# Reading the interface of a minibinder and a plant Rab-GAP TBC protein

A loop methionine, cradled by the binder's first helix, is the landmark of this site on a Rab-GAP TBC domain-containing protein from flowering plants (Mesangiospermae). All structures and binding changes here are a computational model's predictions, not observations.

Target: MKSTTSEVDPGSYLLSRTVDGFGFTKQEQSNSTEALSKNRPVDDHPNDREQKRIRKWRKMIGVGGSDWKHYVRRKPHVVKRRIRKGIPDCLRGLVWQLISGSRDLLLMNPGVYEQLVIYETSASELEIIRDISRTFPSHVFYQQRHGLGQRSLYNVLKAYSVYDRDVGYVQGMGFLAGLLLLYMSEEDAFWLLVALLKGAIHAPMEGLYQAGLPLVQEYLCQFEQLVKEYLPMLGEHFTQEMVNPSMYASQWFITVFSYSFPFPLALRIWDVFLYEGVKVVFQVGLALLRFCHDDLIKLPFEKLLHALKNFPAEAMNPDKLLPLAFSIKVSKRLEEFKRDYEKRKERPLPHSLPSLSSSGIPIHNLAGLE

Starting binder: MSREDELEELRFRIQEERLRRLLKKAIRDRRRRRRRRRRGDSGSDSDSFEFDEFWLQFSLKILPYLKEEFERRRRRRR

Folding the sequences together gives this model.
């Protein structure tokens, strides 16, 4: 096999295909950062600090997570603080499952995932297949067409679309499953996805993918209101340039920043999101806008929208952005929005909508191609 | 319908038109990149202002529902 495709110098080719610490290839990087780091001292303190962090985390969670619930109950402020500083990468798979309660779902439902993958057919199959090629295409786990990564992604998304037939598949869900599969098995990822969308302990994305996307619309309206309150000059500029949050922030709520944000930041946001819920999405969004305020306020529509989709590298540094985000106090306002939203969920046609999905899948104009 | 309602309706129509223009541009840019790859020419494909076709389509899909939610909020205040 190598002899048929190795006409090119393998050593030179390997140097041009370096993979970062999260699995993404840097195809344009011919200079290997790893080669340079051989000659300069690796920072021994980060390695020692990371080992100390891992040991503290292992003590907190216990063997296989056995102490987690007890520790959260007794020392919730310590847990919150450590999560906000970031979960050690080697523990993310386990800790994410502990936070969400997804392992309880798995234990209560033996064999269900396998049945959904093997014995069921999905009405959303074509939509899922179309989106797989767009999901982390530069990641080594997903680069191979029809490889194990893409097959696992298909299996999880198919299983979920059958498990939750009222939702099926919504454009963007692939990034959720795609991120989870980098840290856990197919079955674990499936149950964590269920925990996110339907609930185990809590469901931080419950209702997000309902037909018509009413919760996404609500979050976008809330975000617009927060921009006007917290960044009034930028809010006025957005109004003048006819930019609304659906044009730049939908993906923030739909994928929890996993779509186009670099993994050092996206993973840290997910650590907090799984524990604190959607609040962190609002905080990070406001922090990004605050960080770039003076640049954004100068831009006309097209350049403004482009900048809102291409934040500078300095804003992508989690050690700078997240402290800024946490300093933006939104909890009181978000509680007010939640109460108002619950009051607005009035029932215009109470008996005409609850048709059983077993008798047919309701057709929703947003969930289809319009 | 009040004048403010009419102005907001116009704003949403302008936003929709602008998004559709950006989507058409994104489709043309993708077709240009595909032709360049087939020829082995990958230079100068990094023009600024490239927008992701996927999310432009999503933004267009959500825009009417955002308009309806805005109108729903206005009716509640009255």

The 78-residue binder meets the target through two helices and the loop between them. Each mutant alters the binder and is compared with the baseline, the best design so far.

## 1. p.Asp45Glu

Q: Binder loop residue Asp45 has no steady target contact. What does a longer acid do?

A: Predicted binding is about the same. Glu45 finds no lasting partner either, so the extra length probably goes unused.

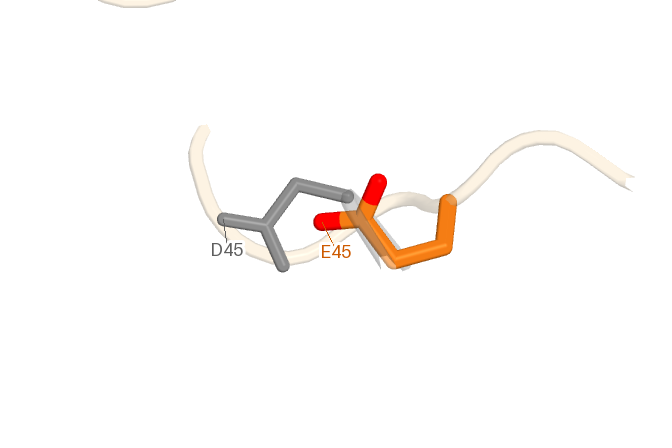
The site of p.Asp45Glu, with no target residue near enough to draw; close-ups show old side chains gray, new ones orange and target residues blue. Here and below, any dashes link polar atoms that lie close in one sampled model; some don't hold up in repeat predictions, and the text doesn't count them.

## 2. p.Phe49Leu

Q: Phe49, in the binder's loop, rests on target His306. How does leucine compare?

A: The mutation is predicted to stabilize the complex and joins the baseline. Leu49 keeps His306 and adds target Glu302 and Lys303, while binder Glu50 gains a backbone hydrogen bond to His306. A compact, branched side chain may settle against this helix better than a flat ring.

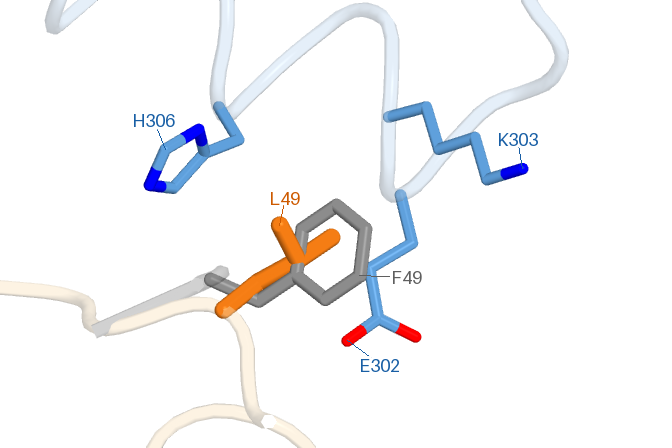
p.Phe49Leu beside target Glu302, Lys303 and His306.

## 3. p.Tyr65Leu

Q: Tyr65, on the binder's second helix, lies against target Gly212, Gln217 and Leu353. What happens with leucine?

A: Predicted binding hardly changes, and the baseline stands. Leu65 loses only Leu353, and the pose shifts. New contacts, including a hydrogen bond from binder Lys61 to target Gln171, may compensate.

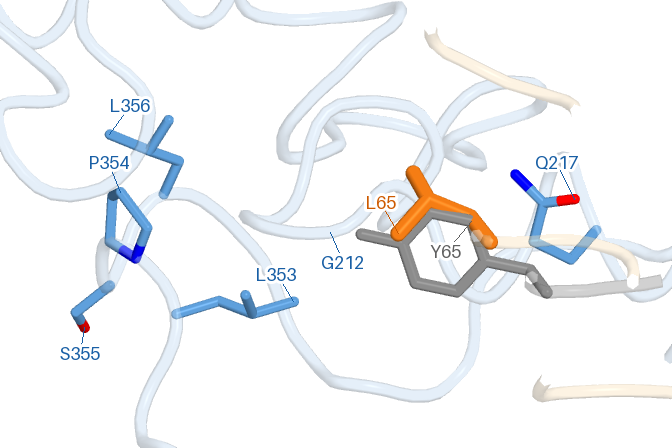
p.Tyr65Leu with target Gly212, Gln217 and Leu353 to Leu356.

## 4. p.Leu63Tyr

Q: Leu63, on the same helix, grazes target Asn244 and Ser246. What does tyrosine bring?

A: The modelled complex is about as stable as before, so leucine stays. Tyr63 hydrogen-bonds to Asn244, but such a bond may merely replace one with water.

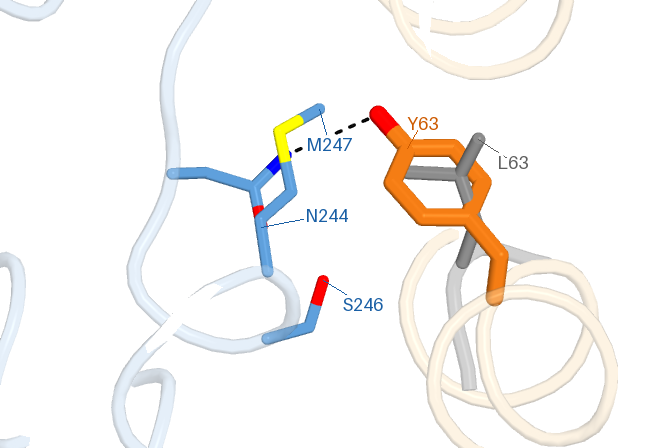
p.Leu63Tyr near target Asn244, Ser246 and Met247.

## 5. p.Glu50Asp

Q: The backbone of binder loop residue Glu50 hydrogen-bonds to target His306. What follows from shortening its side chain?

A: Predicted binding is weaker, and glutamate stays. Asp50 only brushes His306. Since the lost bond involves the backbone, the effect may be indirect, through the loop's shape.

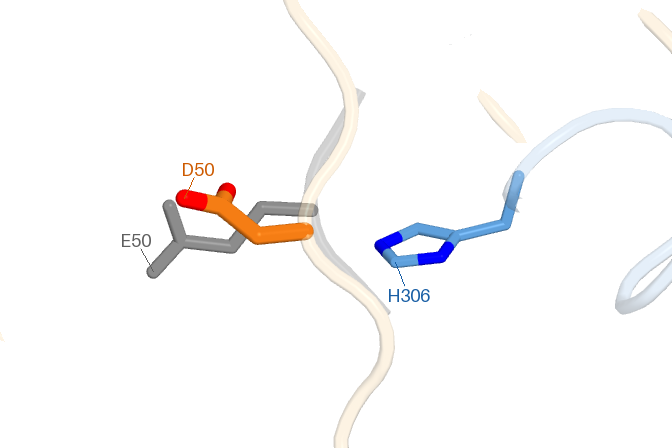
p.Glu50Asp next to target His306.

## 6. p.Lys61Arg

Q: Lys61, on the binder's second helix, has no lasting target partner. How does arginine fare?

A: The prediction is essentially level, leaving the baseline in place. Arg61 reaches target Leu356, while binder Glu68 leaves target Leu353. These peripheral contacts seem to matter little.

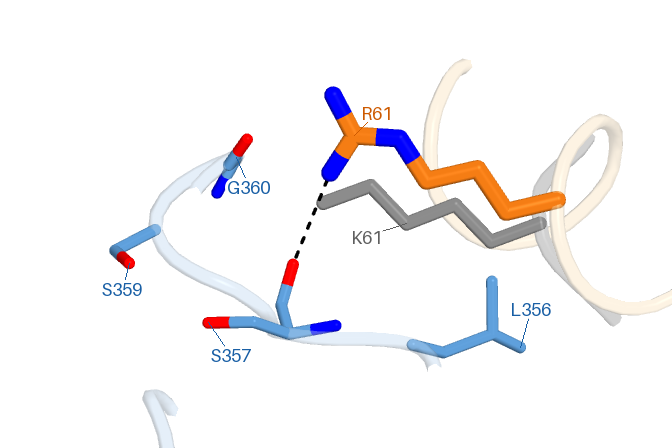
p.Lys61Arg with target Leu356, Ser357, Ser359 and Gly360.

## 7. p.Phe51Tyr

Q: Binder loop residue Phe51 nestles against target Glu302, Leu305, His306 and Lys309. What does adding a hydroxyl do?

A: It is predicted to destabilize the complex and is dropped. Tyr51 holds no steady contact, and binder Leu49 loses target Glu302 and Lys303. The hydroxyl may be too bulky or polar for this patch.

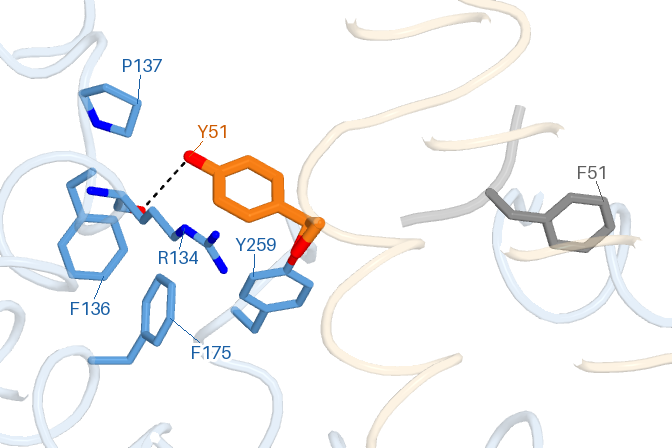
p.Phe51Tyr, with the old binder overlaid on the new pose, near target Arg134, Phe136, Pro137, Phe175 and Tyr259.

## 8. p.Trp55Phe

Q: Trp55, on the binder's second helix, contacts target Ser250, Gln251, Ile254, Thr255 and Tyr259, hydrogen-bonding to Gln251. How does phenylalanine compare?

A: Weaker binding is predicted, so tryptophan remains. Phe55 still touches Gln251, Ile254 and Tyr259, but loses the other contacts and the hydrogen bond, and the pose shifts. Both the indole's breadth and its NH donor probably count.

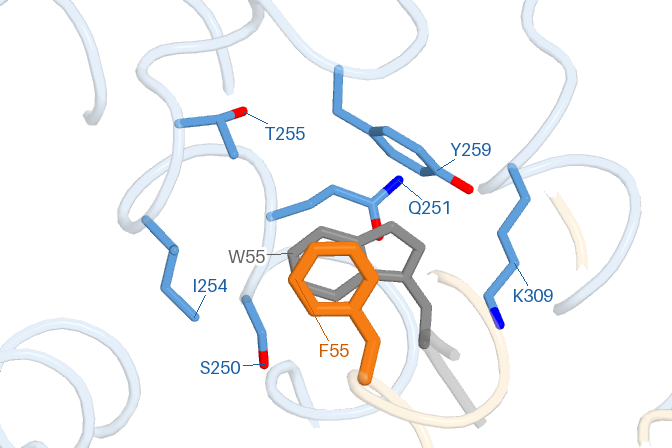
p.Trp55Phe among target Ser250, Gln251, Ile254, Thr255 and Tyr259.

## 9. p.Lys61Ser

Q: Binder Lys61 has no steady hold on the target. What if it becomes a small, uncharged serine?

A: Predicted binding barely moves, and lysine stays. Ser61 also lacks a partner, suggesting that neither length nor positive charge is needed here.

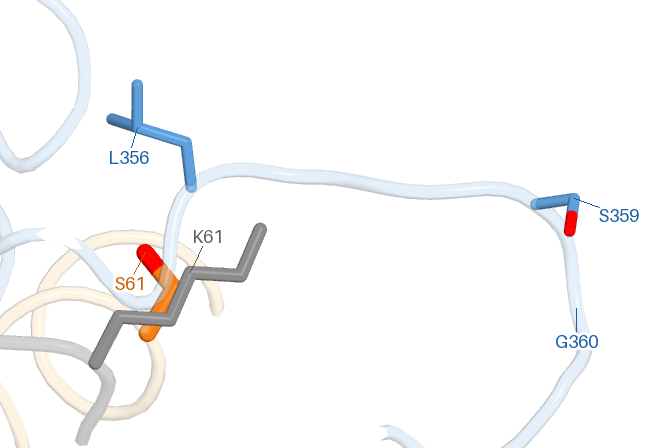
p.Lys61Ser near target Leu356, Ser359 and Gly360.

## 10. p.Leu66Phe

Q: Leu66, on the binder's second helix, touches target Ser246. What is the effect of an aromatic ring?

A: Predicted binding is stronger, and this mutant becomes the baseline. Phe66 keeps Ser246, adds target Leu220, Cys221 and Asn244, and hydrogen-bonds through its backbone to target Gln217. Binder Ser59 and Arg73 gain hydrogen bonds to the target's Met247 backbone and Gln225, respectively. The ring likely fills room that leucine leaves empty.

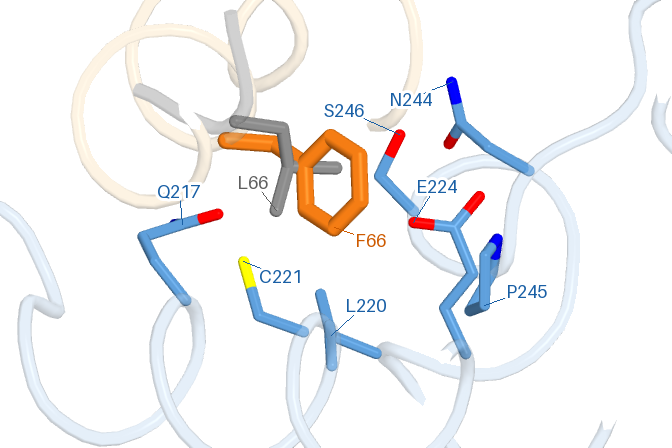
p.Leu66Phe amid target Gln217, Leu220, Cys221, Asn244 and Ser246.

## 11. p.Phe51Asn

Q: Binder Phe51 now sits on target Glu302, Leu305 and His306. What does a small amide do there?

A: The complex is predicted to be greatly destabilized, and phenylalanine stays. Asn51 instead meets target Tyr259, with a backbone hydrogen bond, while binder Lys25 loses its salt bridge to target Glu302. Together with the tyrosine result, this suggests that a wholly nonpolar ring anchors the loop.

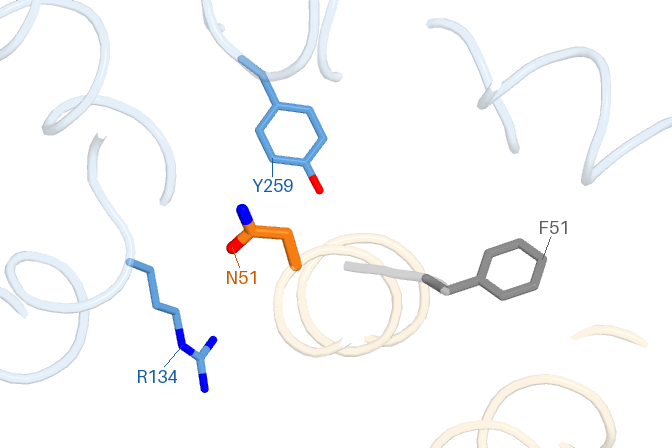
p.Phe51Asn, with the old binder overlaid on the new pose, near target Arg134 and Tyr259.

## 12. p.Glu50Asp

Q: With Phe66 in the binder, Glu50 still bonds through its backbone to target His306. How does aspartate fare in this setting?

A: Predicted binding is again weaker, and the mutation is dropped. This time Asp50 keeps the hydrogen bond, so losing it cannot account for both results. The contacts leave the preference unexplained.

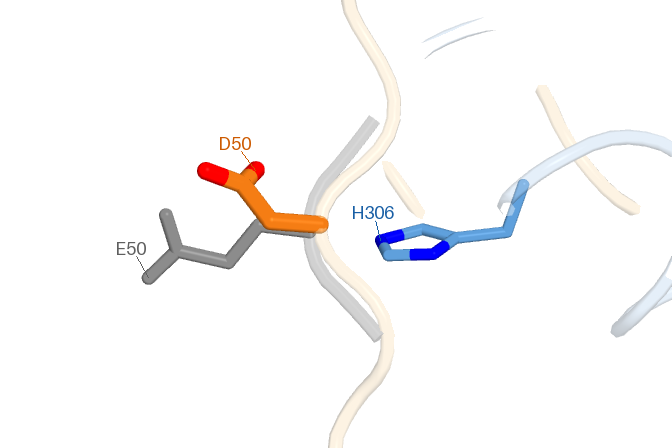
p.Glu50Asp alongside target His306.

## 13. p.Gln57Lys

Q: Gln57, on the binder's second helix, makes no steady target contact. What does a positive charge do?

A: No real change in binding is predicted, and glutamine stays. Lys57 touches target Leu366 and forms a salt bridge with target Glu370. That residue ends the chain and may be too mobile to offer much.

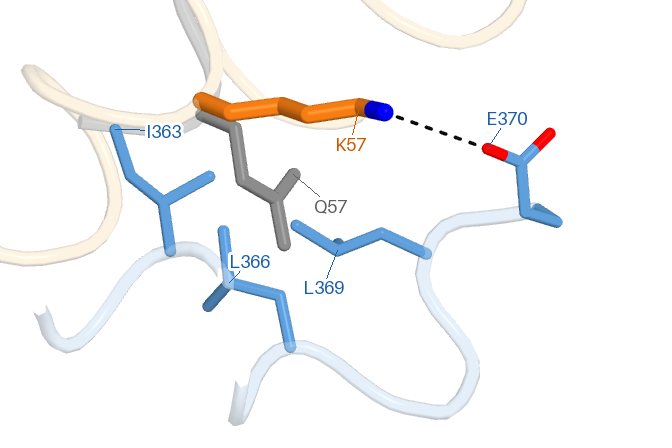
p.Gln57Lys with target Ile363, Leu366, Leu369 and Glu370.

## 14. p.Lys61Glu

Q: Binder Lys61 now skims target Leu356 and Leu366. What comes of reversing its charge?

A: Predicted binding stays about level, and the baseline holds. Glu61 only grazes Leu366. With arginine, serine and glutamate all tolerated, this position probably contributes little.

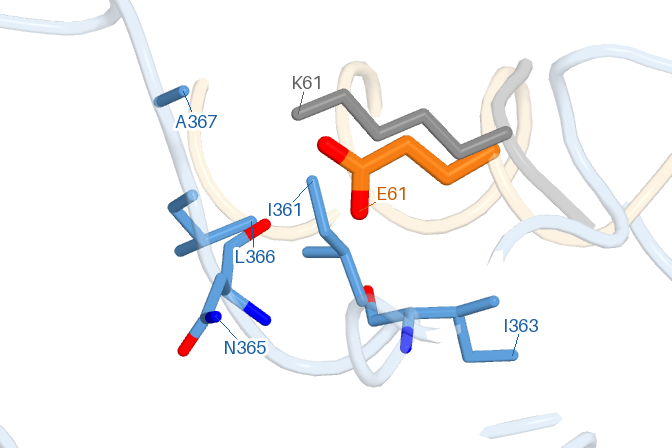
p.Lys61Glu near target Ile361, Ile363, Asn365, Leu366 and Ala367.

## 15. p.Asp52Glu

Q: Binder loop residue Asp52 leans on target Tyr259 and hydrogen-bonds to it. What does a longer acid do?

A: Predicted binding is far weaker, so aspartate stays. Glu52 trades Tyr259 for a salt bridge with target Lys309. The pose shifts, and binder Arg11, Arg18 and Leu22 lose contacts. Aspartate's short reach probably helps hold the binder in register.

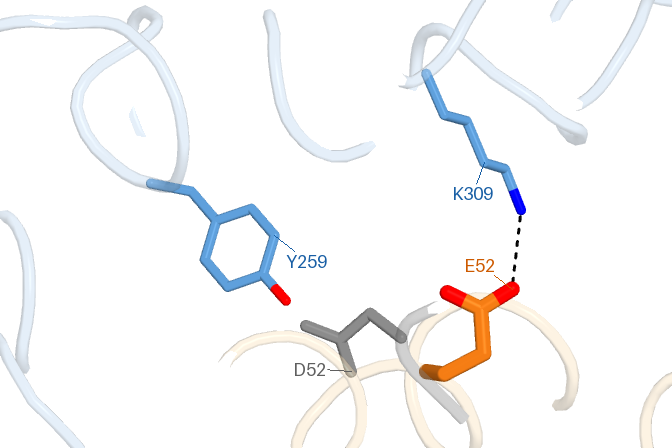
p.Asp52Glu with target Tyr259 and Lys309.

## The resulting design

The best design is p.Phe49Leu/p.Leu66Phe, with much stronger predicted binding than the start and a confidently modelled interface.

Final binder: MSREDELEELRFRIQEERLRRLLKKAIRDRRRRRRRRRRGDSGSDSDSLEFDEFWLQFSLKILPYFKEEFERRRRRRR

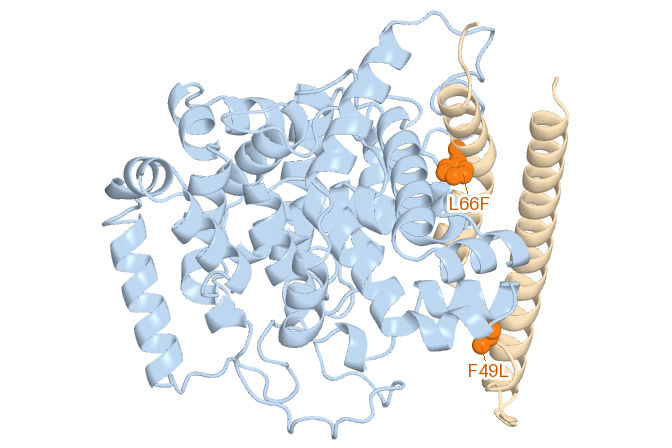
The final complex, with the target pale blue, the binder pale orange and the side chains that differ from the start as orange spheres.

## What this target wants

In the binder's loop, the predictions favor nonpolar Leu49 and Phe51 against the target helix bearing Glu302 and His306, glutamate at 50, and a short Asp52 bonded to target Tyr259. On the second helix, they favor Trp55's broad, hydrogen-bonding ring at target Gln251 and an aromatic Phe66 beside target Leu220 and Cys221. The first helix's contacts around target Met242, Met247 and Phe301 also carry the modelled interface, but go untested.

Binder positions 45, 57, 61, 63 and 65 tolerate the substitutions tried, and a new hydrogen bond or salt bridge there brings no clear predicted gain. The predictions argue against polar groups at 51, a smaller ring at 55, and swapping the acids at 50 or 52, however conservative that looks.